Interviewer: What is the target, and where does the binder sit?

Designer: It is a bacterial lipocalin-like domain-containing protein. A nanobody is modelled against several strands and their neighbouring loops, which carry acidic side chains. Every structure and outcome here is computed rather than measured.

Interviewer: The target sequence is: MSFVGTWSYRSLINNPDLSADFSALEFGQGTLVLTELEPGRVGGTIGGPGWSLELTGAVQPGDPVELQFTGKGEVAGETWIYSYRGYVVPSWPNGVDQRDAIVGSIVRDVPHSHGTAAAGYVASWYAVRQ

The starting nanobody is: QWQLVESGGGLVQAGGSLRLSCTASGRTISSYIMGWYRQTAGNEREWVAFIYSRRYIKYADSVKGRFTISRDNAKNTVYLQMNSLKPEDTAVYYCARGEWDPDTLEQSYYWGQGTPVTVSS

Numbering is sequential along each chain, without an antibody scheme. Each variant mutates the reference, the best nanobody so far. Give me a call on Phe50Tyr/Ser53His/Gln107His: keep, cut, or indifferent?

Designer: Cut; predicted binding worsens sharply. In the reference, Phe50 rests on target Pro39, Ser53 hydrogen-bonds to the backbone of target Gly62, and Gln107 lies against target Gly40 and Arg41. The variant cannot be placed reliably, so the responsible mutation is unclear.

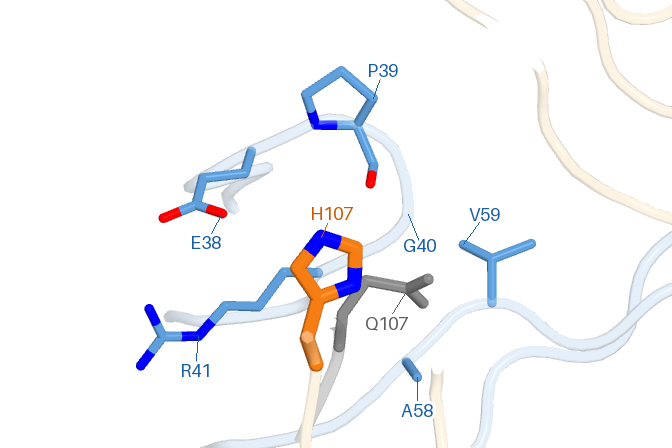
Gln107His near target Gly40 and Arg41, with the old side chain gray, the new orange and target residues blue. The close-ups each come from a single predicted structure, whose polar contacts are dashed; the description keeps to bonds found in a majority of the models.

Interviewer: How does Ser53Tyr/Arg54Glu bind compared with the reference?

Designer: Far more weakly, by prediction, with no dependable pose. Arg54 forms a salt bridge with target Asp63, so glutamate plausibly turns attraction into repulsion. Tyrosine may also crowd that loop.

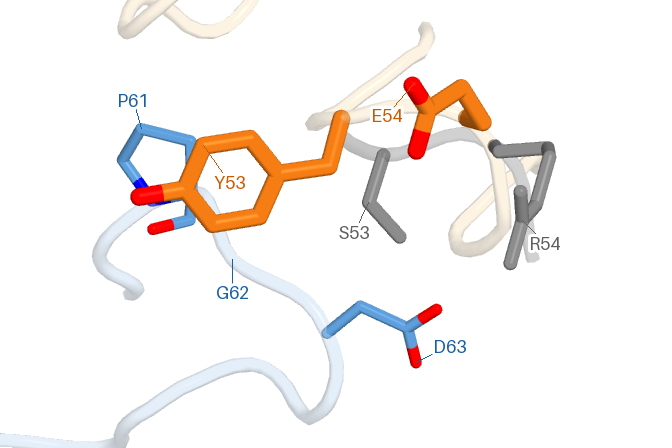
Ser53Tyr/Arg54Glu laid onto the reference pose, near target Gly62 and Asp63.

Interviewer: Should I expect Ile33Met/Ser53Lys to boost binding?

Designer: No, expect a steep decline. Ile33 contacts target Pro61, beside the glycine that Ser53 holds. Longer side chains may not fit there, though the variant's placement is uncertain.

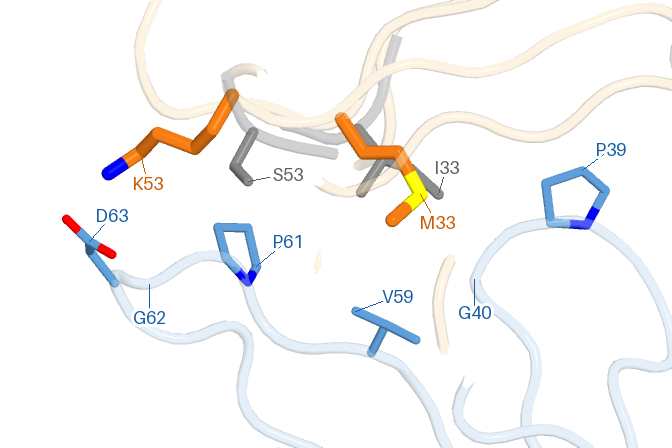
Ile33Met/Ser53Lys near target Pro61 and Gly62.

Interviewer: I need a binder at least as good as the reference. Does Ser31Arg/Ser53Phe clear that bar?

Designer: No, it is predicted to fall far short, without a trustworthy pose. Ser31 only grazes target Pro61. Phenylalanine cannot make Ser53's side-chain hydrogen bond, a plausible cost, but arginine may contribute.

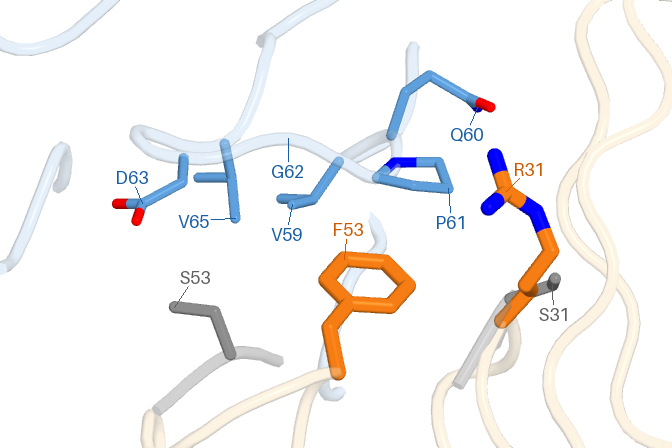
Ser31Arg/Ser53Phe near target Pro61, Gly62 and Asp63.

Interviewer: After Lys58Glu/Leu105Thr, how well does it bind?

Designer: Much less well, the prediction suggests, and no clear pose emerges. Lys58 pairs with target Glu36, which glutamate would probably repel. Threonine also offers less nonpolar surface than Leu105 presents to target Thr70.

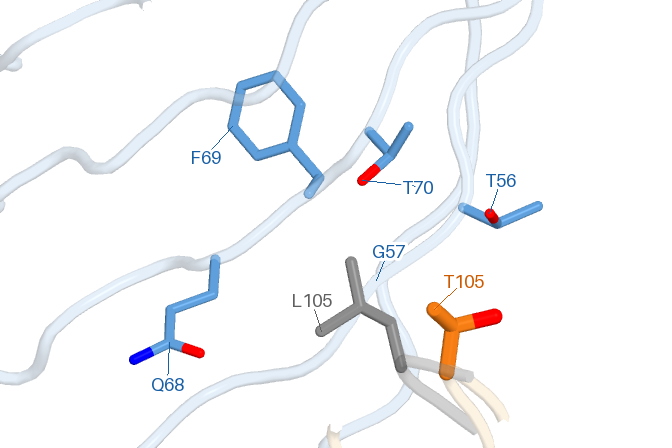
Leu105Thr near target Gln68 and Thr70.

Interviewer: Any binding benefit from Trp100Asn/Leu105Tyr/Gln107Val?

Designer: Yes, a predicted benefit, and this becomes the reference. Asn100 gives up tryptophan's packing against target Gln60 and Gln68 but hydrogen-bonds to the backbone of target Val59. Tyr105 trades target Thr70 for Gly57, Gln68 and Phe69. Val107 gains a backbone hydrogen bond to target Arg41 and contact with Ala58. These CDR3 mutations arrive together, so none earns sole credit.

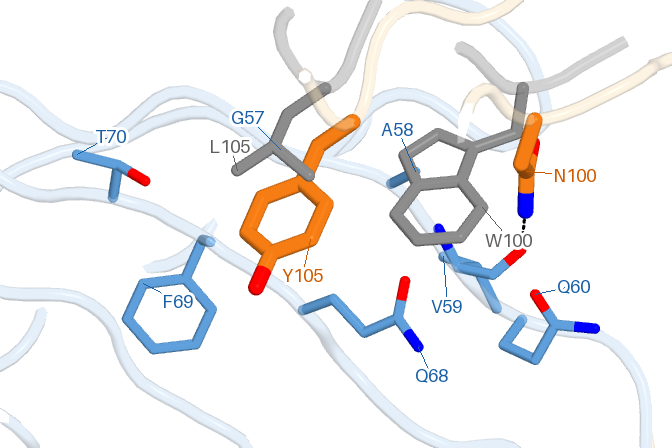
Trp100Asn/Leu105Tyr near target Val59, Gln68 and Phe69.

Interviewer: Keep, cut, or indifferent on Ser53His/Arg55Phe/Tyr109His?

Designer: Cut; computed binding drops heavily. Ser53 and Tyr109 hydrogen-bond to the target backbone at Gly62 and Pro39, while Arg55 pairs with target Asp63. Disturbing these polar contacts together may explain why no convincing pose appears.

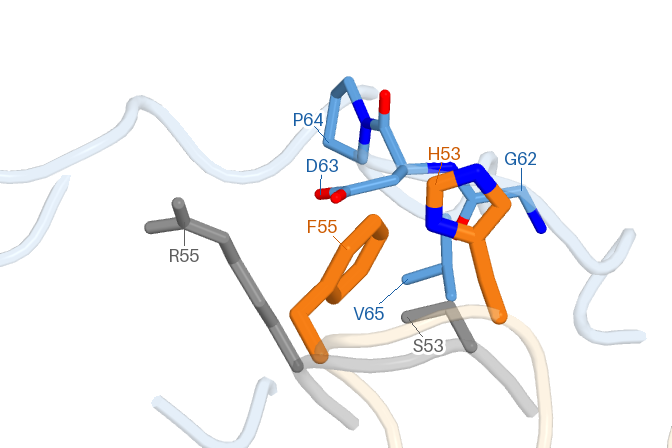
Ser53His/Arg55Phe laid onto the reference pose, near target Gly62 and Asp63.

Interviewer: How does Ile33Val/Lys58Tyr/Tyr105Leu compare with the reference?

Designer: It is predicted to bind far more weakly, and its position is unresolved. Lys58's charge, paired with target Glu36, disappears. Side chains also shrink where Ile33 meets target Val59 and Pro61, and where Tyr105 covers the target's strands.

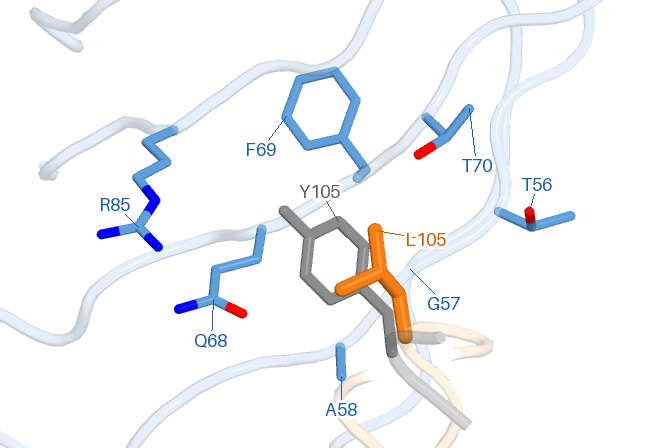
Tyr105Leu near target Gly57, Gln68 and Phe69.

Interviewer: Should I expect a boost from Tyr56Phe/Val107Phe?

Designer: No, expect about the same binding, so the reference stays. Phe56 keeps target Val65 but loses Ser2, Phe3 and the hydrogen bond to Glu36. Phe107 retains valine's contacts and adds target Gly40. Gains and losses may cancel.

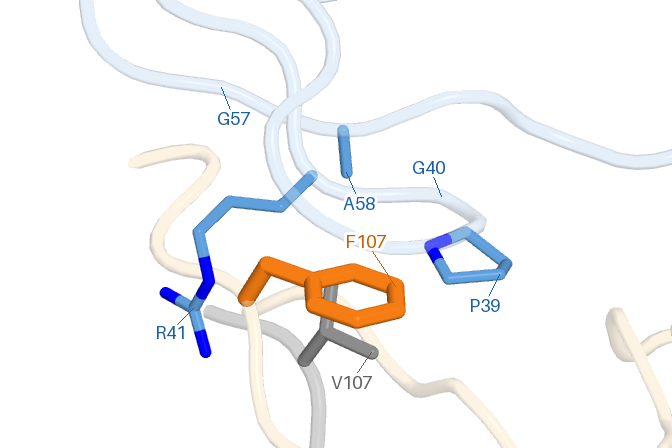
Val107Phe near target Gly40, Arg41 and Ala58.

Interviewer: Does Asn100Trp/Val107Phe at least match the reference?

Designer: Yes, it is predicted to surpass it, and both mutations carry forward. Trp100 loses the bond to target Val59 but lies across Gly57, Ala58 and Gln68, hydrogen-bonding to the last. Phe107 again adds target Gly40. The target's small glycines and alanine plausibly leave room for broad rings.

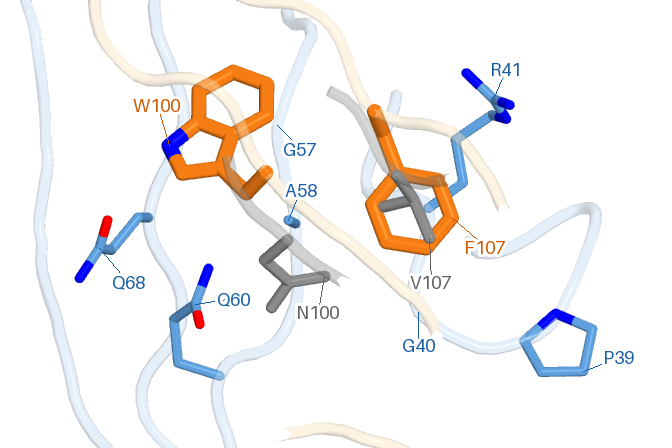
Asn100Trp/Val107Phe near target Gly40, Ala58 and Gln68.

Interviewer: How well does it bind after Tyr52Ser/Lys58Arg?

Designer: Probably far less well; the prediction yields no reliable pose. Tyr52 hydrogen-bonds to target Glu36 and the Gly40 backbone while touching Pro39 and Val59. Serine is likely too short for that. Arginine preserves Lys58's charge, though not its shape.

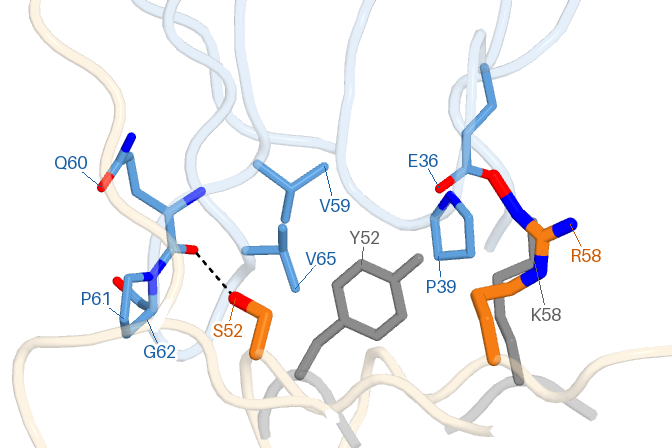
Tyr52Ser/Lys58Arg near target Glu36, Pro39 and Val59.

Interviewer: Any benefit from Phe50Trp/Tyr52Thr/Tyr56Val?

Designer: None. It's a large predicted liability, with placement uncertain. Tyr52's ring goes again, as does the ring against target Val65, and tryptophan may be too bulky over target Pro39.

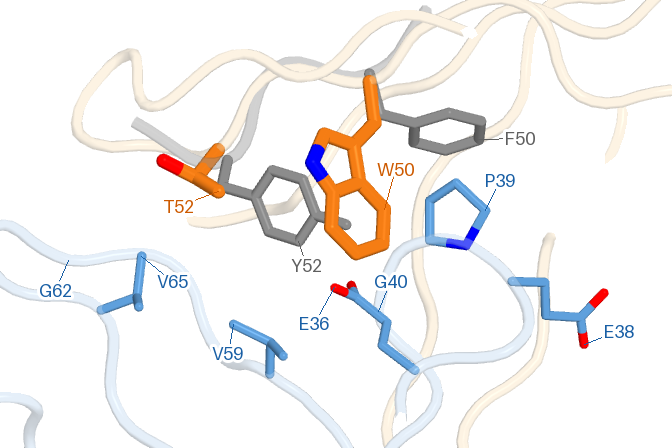
Phe50Trp/Tyr52Thr laid onto the reference pose, near target Glu36 and Pro39.

Interviewer: Your call on Ser31Asn/Phe107Gln?

Designer: Cut; modelled binding worsens greatly. Binder position 31 just brushes target Pro61 either way. Gln107 still touches target Gly40 and Arg41 but loses Ala58 and its backbone hydrogen bond to Arg41, while binder Tyr109 leaves target Glu38. That suggests the ring matters, without isolating it.

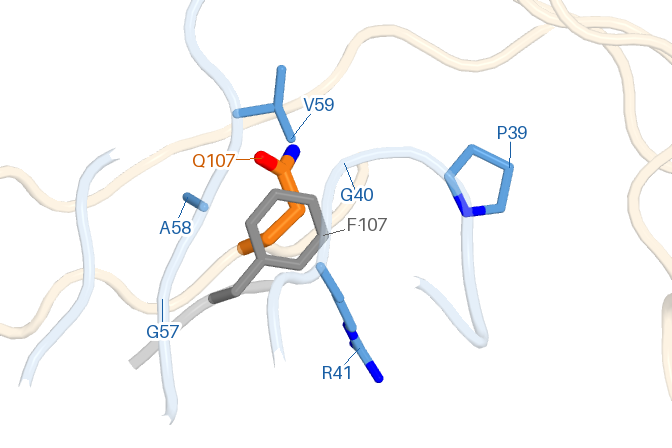
Phe107Gln near target Gly40, Arg41 and Ala58.

Interviewer: Describe how Phe50Tyr/Arg55Tyr binds compared with the reference.

Designer: Much more weakly in the prediction, without a settled pose. Arg55 hardly reaches target Asp63 in this reference, though its charge may still help. Alternatively, the added hydroxyl may fit poorly where Phe50 meets target Pro39.

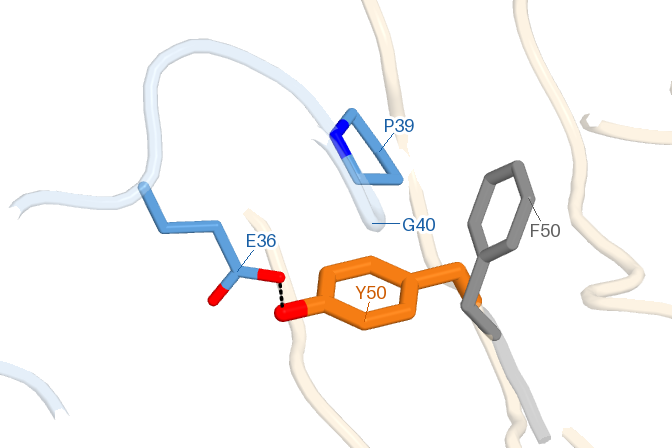
Phe50Tyr near target Glu36, Pro39 and Gly40.

Interviewer: Should I expect Ser30Asp/Tyr105Leu to boost binding?

Designer: Yes, a boost is predicted, and this becomes the reference. The contacts don't explain it: before and after, binder position 30 skims target Pro61, and position 105 rests on target Thr70.

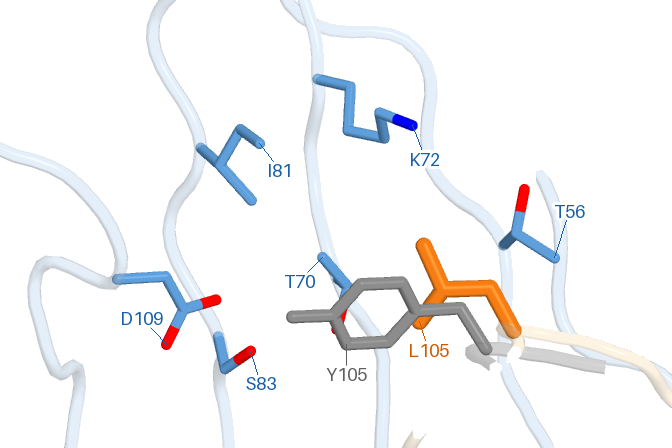
Tyr105Leu near target Thr56, Thr70 and Lys72.

Interviewer: Is Tyr52His/Phe107Pro at least as good as the reference?

Designer: No, it is expected to fall far short, and no credible pose emerges. Histidine may not span Tyr52's contacts. Proline lacks both an aromatic ring and a backbone NH, which could disrupt the pairing with target Arg41.

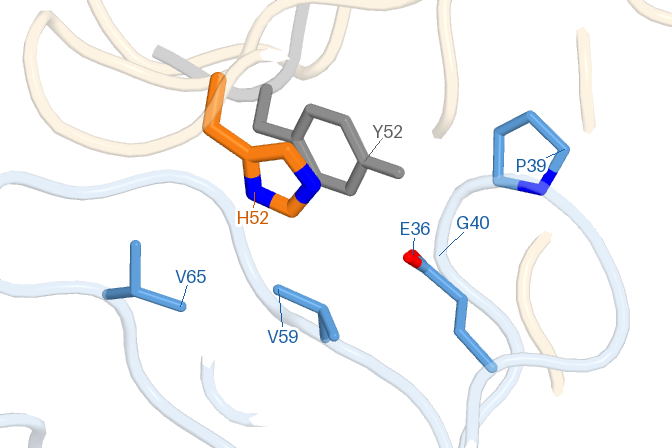
Tyr52His near target Glu36, Pro39 and Gly40.

Interviewer: And how well does it bind after Tyr32Glu/Phe107Trp?

Designer: Far less well, as modelled. Glu32 loses tyrosine's faint contact with target Pro61. Trp107 covers the same residues as phenylalanine but loses the backbone hydrogen bond to target Arg41. Binder Ser53, Trp100 and Tyr109 lose hydrogen bonds too, so the larger ring or the new charge may shift the interface.

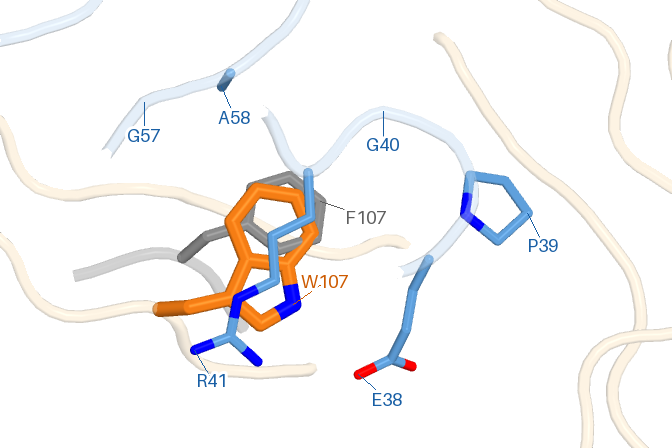
Phe107Trp near target Gly40, Arg41 and Ala58.

Interviewer: Any binding benefit from Tyr32Phe/Lys58Ser?

Designer: None. It's a predicted liability. Phe32, like tyrosine, scarcely meets target Pro61. Ser58 loses the salt bridge with target Glu36, the likelier cause, and binder Phe107's bond to target Arg41 also goes.

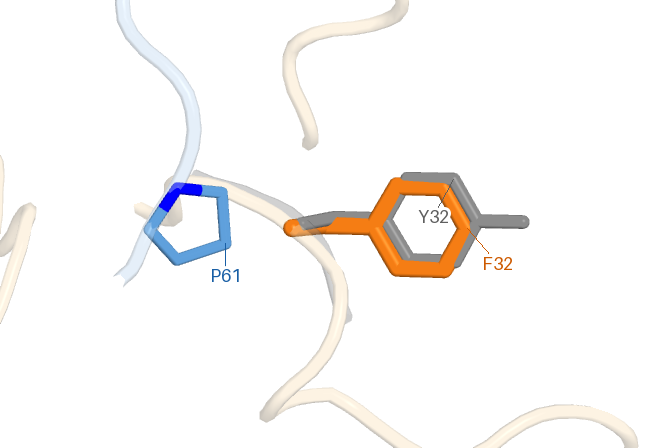
Tyr32Phe near target Pro61.

Interviewer: Which design comes out best overall?

Designer: The one reached through Ser30Asp/Tyr105Leu, with a confident pose and far better predicted binding than the start. Positions 100 and 105 have reverted, so its net change is only Ser30Asp/Gln107Phe.

Its sequence is: QWQLVESGGGLVQAGGSLRLSCTASGRTIDSYIMGWYRQTAGNEREWVAFIYSRRYIKYADSVKGRFTISRDNAKNTVYLQMNSLKPEDTAVYYCARGEWDPDTLEFSYYWGQGTPVTVSS

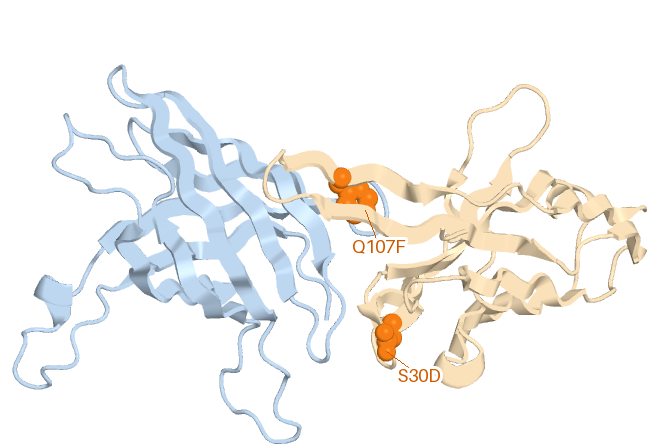
The final complex, target pale blue and binder pale orange, with Ser30Asp and Gln107Phe as orange spheres.

Interviewer: What does this target want from a binder?

Designer: The predictions favor aromatic CDR3 side chains over the target's small residues: Trp100 on target Gly57 and Ala58, bonded to Gln68, and Phe107 on target Gly40, Arg41 and Ala58, with its backbone bond intact. Leu105 covers target Thr70. Binder Tyr37, Trp47, Phe50, Tyr52 and Tyr109 surround the target's Glu36 to Gly40 loop.

In CDR2, they favor small, hydrogen-bonding Ser53, with positive Arg55 and Lys58 facing target Asp63 and Glu36. They disfavor bulk at binder position 53, acids at 54 or 58, replacing Phe50 or Tyr52, and exchanging Phe107 for glutamine, proline or tryptophan, though each warning comes from combined mutations.